Client: How does a binder hold a surface where charged helical side chains lie beside hydrophobic patches and an exposed strand? My target is an N-acetyltransferase domain-containing protein from Peptostreptococcaceae, and my binder is a nanobody.

Target: MEHIIKRYDVLDADGLSNMMREFYSTPGVLHKIDDSNIKSTIALLNQKSPFAEAFILKMDSNMVGYVLLAFTYSNEAGGSVVWIEEIYIKKEYRNRRLSNELLDYVIQEYPNTARFRIDMVKDNVESMALFSSFGFEELKYLQFIKER

Starting nanobody: QVQLQESGGGLVQPGGSLRLSCAASGLISSIRAMGWFRQAPGKEREFVAMIYLSGSYPDYADSVKGRFTISRDNGKNTVYLQMDSLKPEDTAVYYCAAKLYIRLNPGIYVVKDSWGQGTQVTVSS

Consultant: It has to bury nonpolar surface while finding partners for the polar groups it covers. All structures and changes in binding here are computed, with no measurement to confirm them. Numbering is sequential along each chain, not by an antibody scheme. Each trial mutates the nanobody and is compared with the parent, the best design so far.

Client: What do R32L in CDR1 and K99Y in CDR3 do together?

Consultant: The pair is predicted to be harmful. In the parent, Arg32 rests against target Gln108, and Lys99 forms a salt bridge with target Glu101. The mutant cannot be placed reliably on the target. Losing positive charge near an acidic helix may matter, but neither mutation can be singled out.

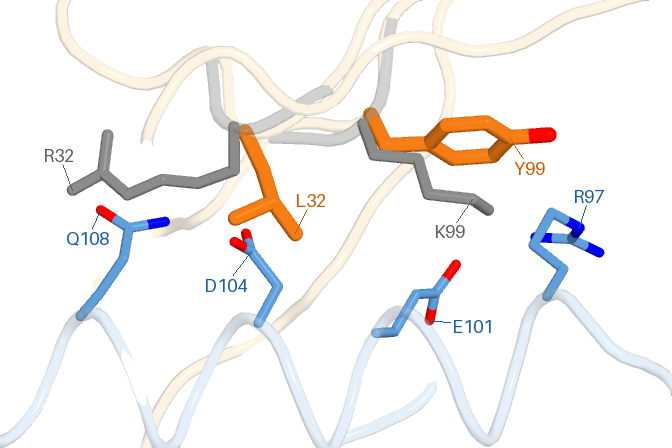
R32L and K99Y near target Arg97, Glu101, Asp104 and Gln108, with old side chains gray, new ones orange and target residues blue. Dashes in these pictures mark polar contacts in a single prediction; only those that persist from model to model count as bonds in the text.

Client: And L53T, in CDR2?

Consultant: It is predicted to be harmless, with no real gain. Leu53 only grazes target Asp104, while threonine hydrogen-bonds to target Gln108. An exposed bond competes with water, which may explain why it adds so little. The parent stays.

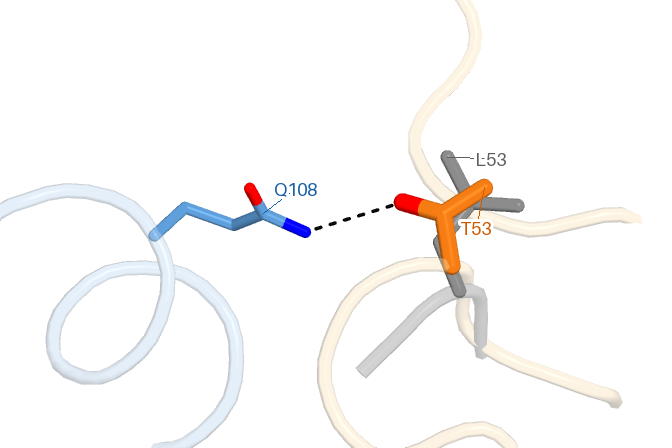
L53T beside target Gln108.

Client: What about Y52N in CDR2 with I108N in CDR3?

Consultant: Together they are predicted to be harmful. Tyr52 lies against target Asn100, Glu101, Asp104 and Phe134, whereas Ile108 just brushes the target strand. No dependable model of the complex emerges. I suspect the lost ring, though the mutations are not separated.

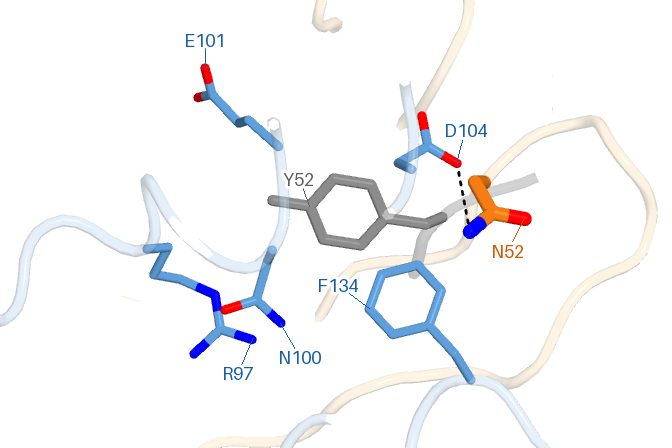
Y52N among target Asn100, Glu101, Asp104 and Phe134.

Client: How does Y57P fare in CDR2?

Consultant: Proline is predicted to be harmful, and the binding arrangement becomes uncertain. Tyr57 leans on target Ser133, and their backbones share a hydrogen bond. Proline lacks an amide hydrogen and restricts the loop, either of which could upset that pairing.

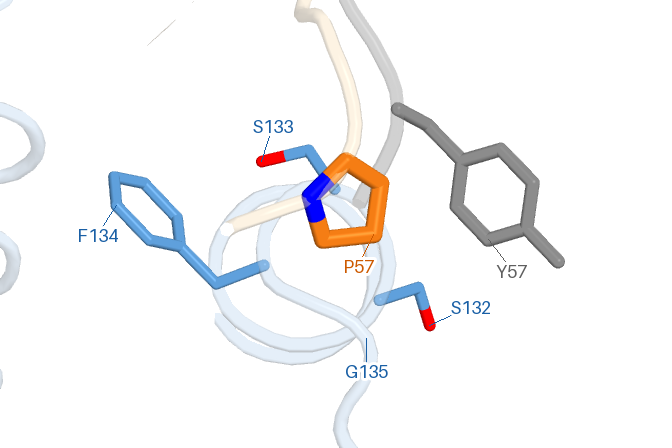
Y57P next to target Ser133 and Phe134.

Client: What does Y52W do?

Consultant: It is predicted to be very helpful. Tryptophan meets the same target residues as tyrosine, but its broader ring probably covers Phe134 and the neighboring helix more fully. Binder Ser54 also settles against target Asp104 and Phe134, adding a backbone hydrogen bond to Asp104. This becomes the parent.

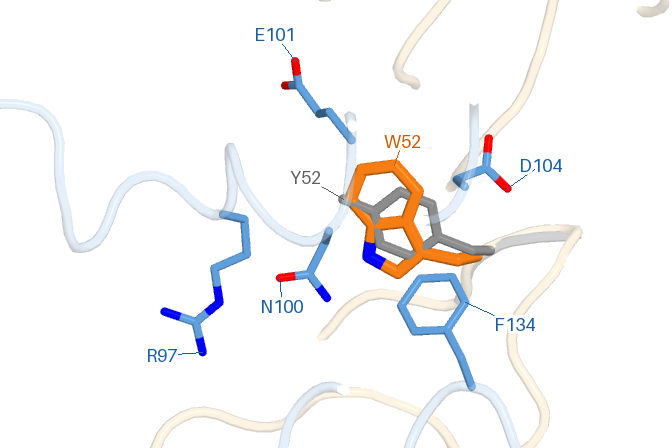
Y52W against target Asn100, Glu101, Asp104 and Phe134.

Client: And Y101W, in CDR3?

Consultant: Here tryptophan is predicted to be harmful. Tyr101 hydrogen-bonds to the backbone of target Glu101 and sits against target Tyr105. Tryptophan loses the bond, keeps Tyr105 and reaches target Ile5. Its bulk may fit poorly despite that extra contact.

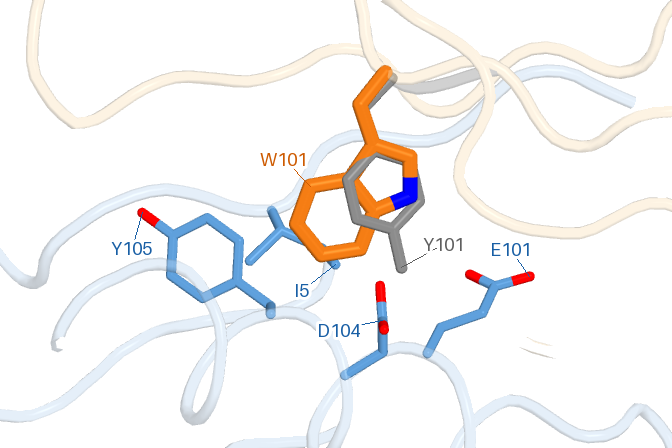
Y101W near target Ile5, Glu101 and Tyr105.

Client: Suppose D59N in CDR2 is combined with Y101I?

Consultant: The combination is predicted to be harmless, though no better. Binder residue 59 trades a salt bridge with target Arg97 for a hydrogen bond to target Asn100. Ile101 gives up tyrosine's contacts and hardly reaches target Asp104. The contacts do not explain why these losses cost so little. Neither mutation is kept.

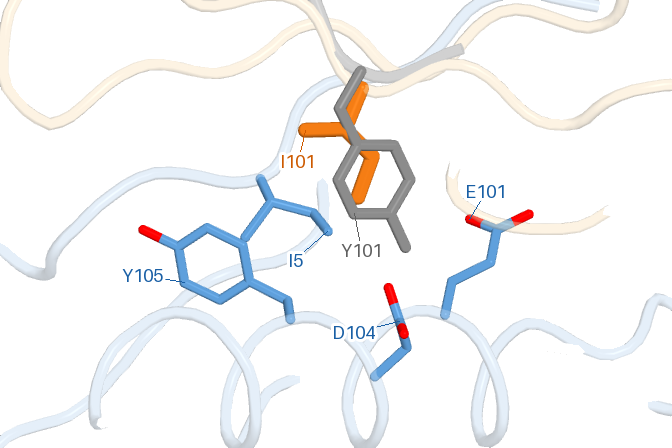
Y101I near target Glu101, Asp104 and Tyr105.

Client: What happens with Y109V in CDR3?

Consultant: Valine is predicted to be helpful. It retains tyrosine's backbone bond to target Ile5 and its contact with target Tyr105, and now also nestles against Ile5. A compact, beta-branched side chain plausibly suits this strand pairing. Elsewhere, binder Arg103 gains a salt bridge with target Glu109, and binder Tyr101 presses on target Asp104. The mutation is carried forward.

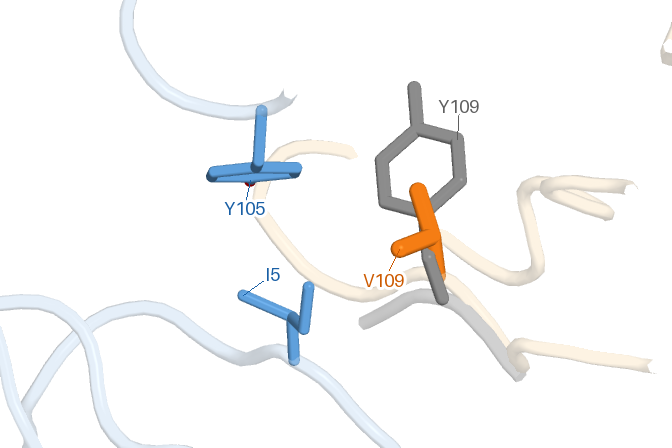
Y109V beside target Ile5 and Tyr105.

Client: And V109N at that position?

Consultant: That is predicted to be very harmful. Asparagine preserves the backbone pairing and adds a hydrogen bond to target Tyr105, but no longer packs against target Ile5. The new bond probably cannot repay the cost of placing an amide in a hydrophobic spot.

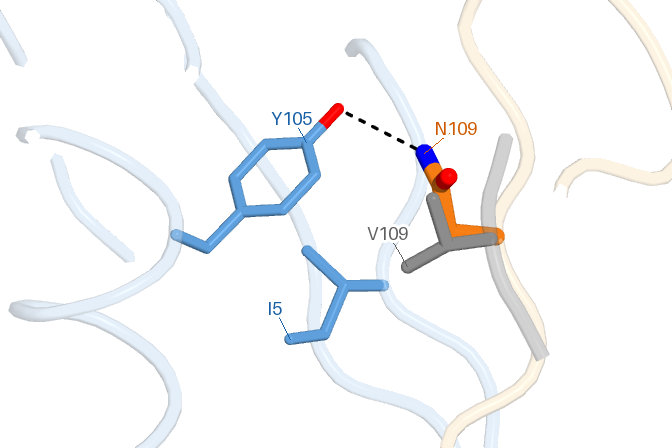
V109N beside target Ile5 and Tyr105.

Client: What is the effect of K99R?

Consultant: The swap is predicted to be harmful. Arginine keeps the salt bridge with target Glu101 but loses lysine's close packing there, while binder Tyr101 shifts from target Asp104 to Glu101. Shape seems to count as well as charge.

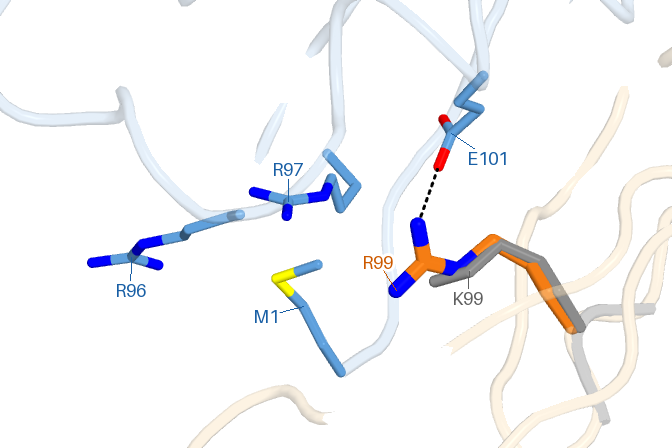
K99R near target Arg97 and Glu101.

Client: And K99E?

Consultant: Reversing the charge is predicted to be severely harmful. Glu99 finds a salt bridge with target Arg97 but sits close to target Glu101, where repulsion is likely. Binder Phe47 and Asp59 both lose Arg97, and new salt bridges elsewhere evidently do not compensate.

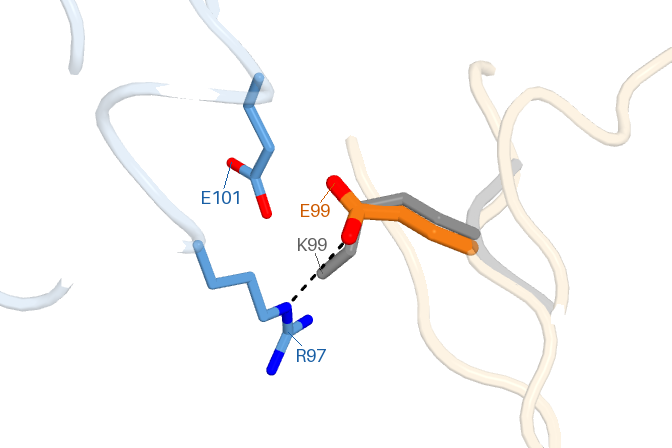
K99E with target Arg97 and Glu101.

Client: Where does V109L land?

Consultant: Leucine is predicted to be harmful. It maintains the backbone bond and touches target Tyr105, but loses valine's side-chain contact with target Ile5. Hydrophobicity alone appears insufficient, and valine's shorter, beta-branched shape may fit better.

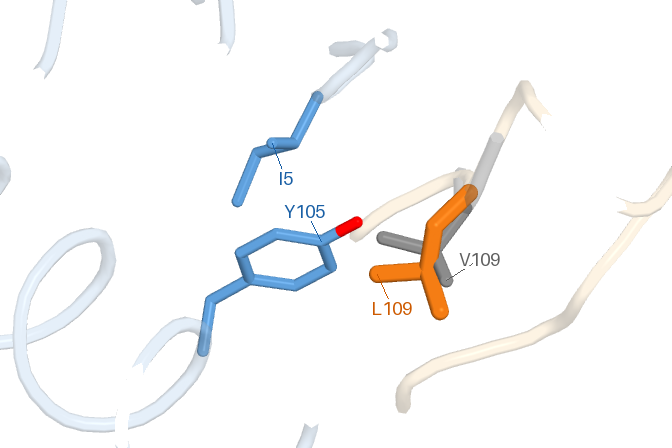
V109L beside target Ile5 and Tyr105.

Client: What about its neighbor, with I108V?

Consultant: This one is predicted to be harmless and essentially neutral. Isoleucine skims target Ile4, Ile5 and Lys6, while valine rests on Lys6. That contact seems to add little, so the parent stands.

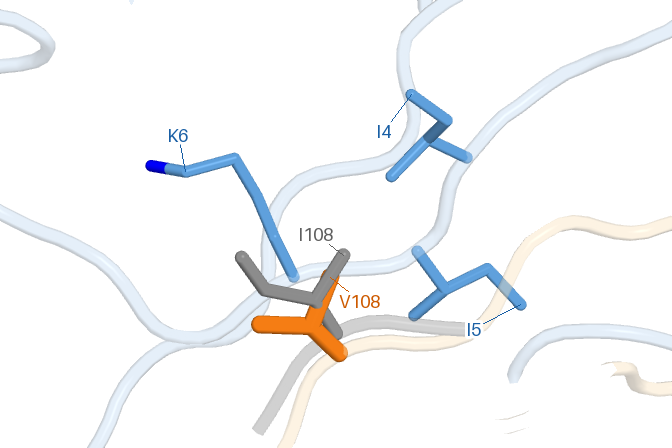
I108V along target Ile4, Ile5 and Lys6.

Client: And I108R?

Consultant: Arginine too is predicted to be harmless, without benefit. It lies against target Lys6 despite their like charges. The position is probably exposed enough for the charged tips to avoid each other. Isoleucine remains.

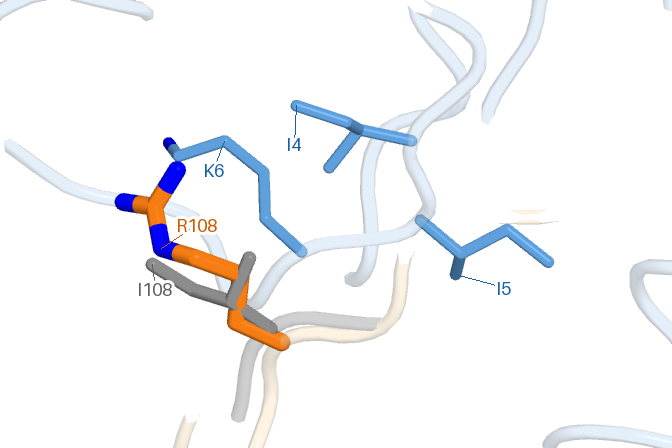
I108R along target Ile4, Ile5 and Lys6.

Client: What comes of Y57F?

Consultant: Removing the hydroxyl is predicted to be harmless and leaves the parent in place. Phenylalanine keeps both the backbone bond and the packing with target Ser133, so the hydroxyl looks dispensable.

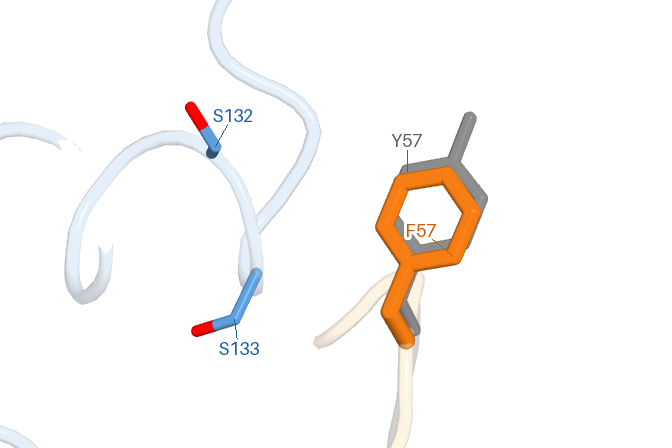
Y57F next to target Ser132 and Ser133.

Client: How do Y101F and G107D, both in CDR3, perform?

Consultant: Jointly they are predicted to be helpful. Phe101 gives up tyrosine's hydrogen bonds to target Glu101 and Asp104, and packs against Glu101 and Tyr105. Asp107 keeps glycine's backbone bond to target Arg7 and adds packing and a salt bridge with it. Binder Ile108 gains contact with target Ile4, while binder Val109 loses its packing on Ile5. The charge pair is a plausible source of the gain, but neither mutation is isolated. Both enter the parent.

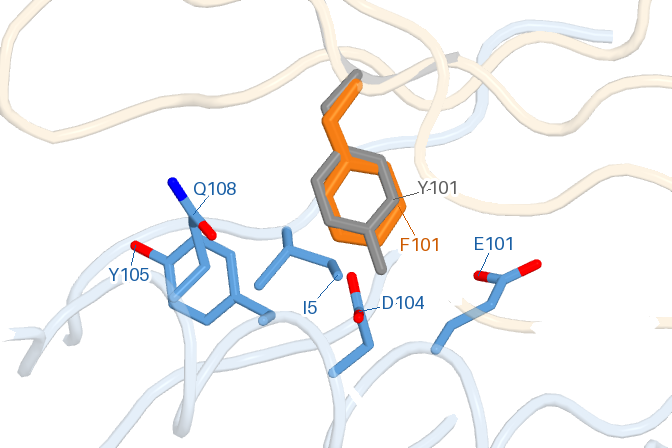
Y101F among target Glu101, Asp104 and Tyr105.

Client: What does G55S do in CDR2?

Consultant: It is predicted to be harmless, with no clear improvement. Glycine scarcely meets target Ser133 and Phe134, whereas serine leans on Phe134. Binder Lys99 meanwhile loses its packing on target Glu101, so small changes may cancel. It is not adopted.

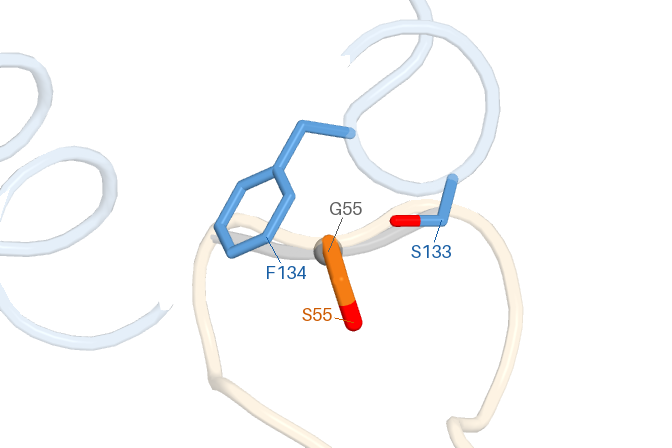
G55S near target Ser133 and Phe134.

Client: Which design is best overall?

Consultant: The one carrying Y52W, Y101F, G107D and Y109V. It is predicted to bind far better than the start, and its interface is modelled with confidence.

Final nanobody: QVQLQESGGGLVQPGGSLRLSCAASGLISSIRAMGWFRQAPGKEREFVAMIWLSGSYPDYADSVKGRFTISRDNGKNTVYLQMDSLKPEDTAVYYCAAKLFIRLNPDIVVVKDSWGQGTQVTVSS

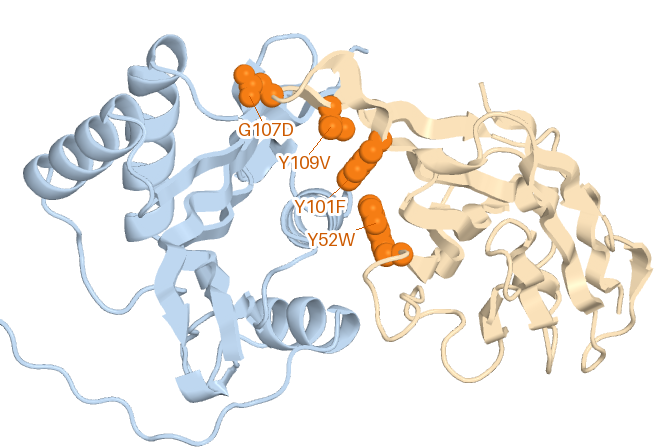
The final complex, with the target pale blue, the binder pale orange and side chains that differ from the start as orange spheres.

Client: So what does this target want from a binder?

Consultant: The predictions favor two anchoring regions. On the helical face, they favor tryptophan at binder position 52 against target Asn100, Glu101, Asp104 and Phe134, supported by Ser54. Lysine suits position 99 opposite target Glu101, and position 57 should keep its backbone bond to target Ser133, with tyrosine or phenylalanine alike.

Along the strand, they favor backbone pairing of binder positions 107, 109 and 111 with target Arg7, Ile5 and His3, with compact, hydrophobic valine at 109. Aspartate at 107 and phenylalanine at 101 are favored as a pair. Binder positions 53, 55 and 108 tolerate some variation.

The predictions argue against proline at 57, arginine or especially glutamate at 99, tryptophan at 101, and leucine or especially asparagine at 109. Here an added hydrogen bond or salt bridge is not expected to make up for a poor fit.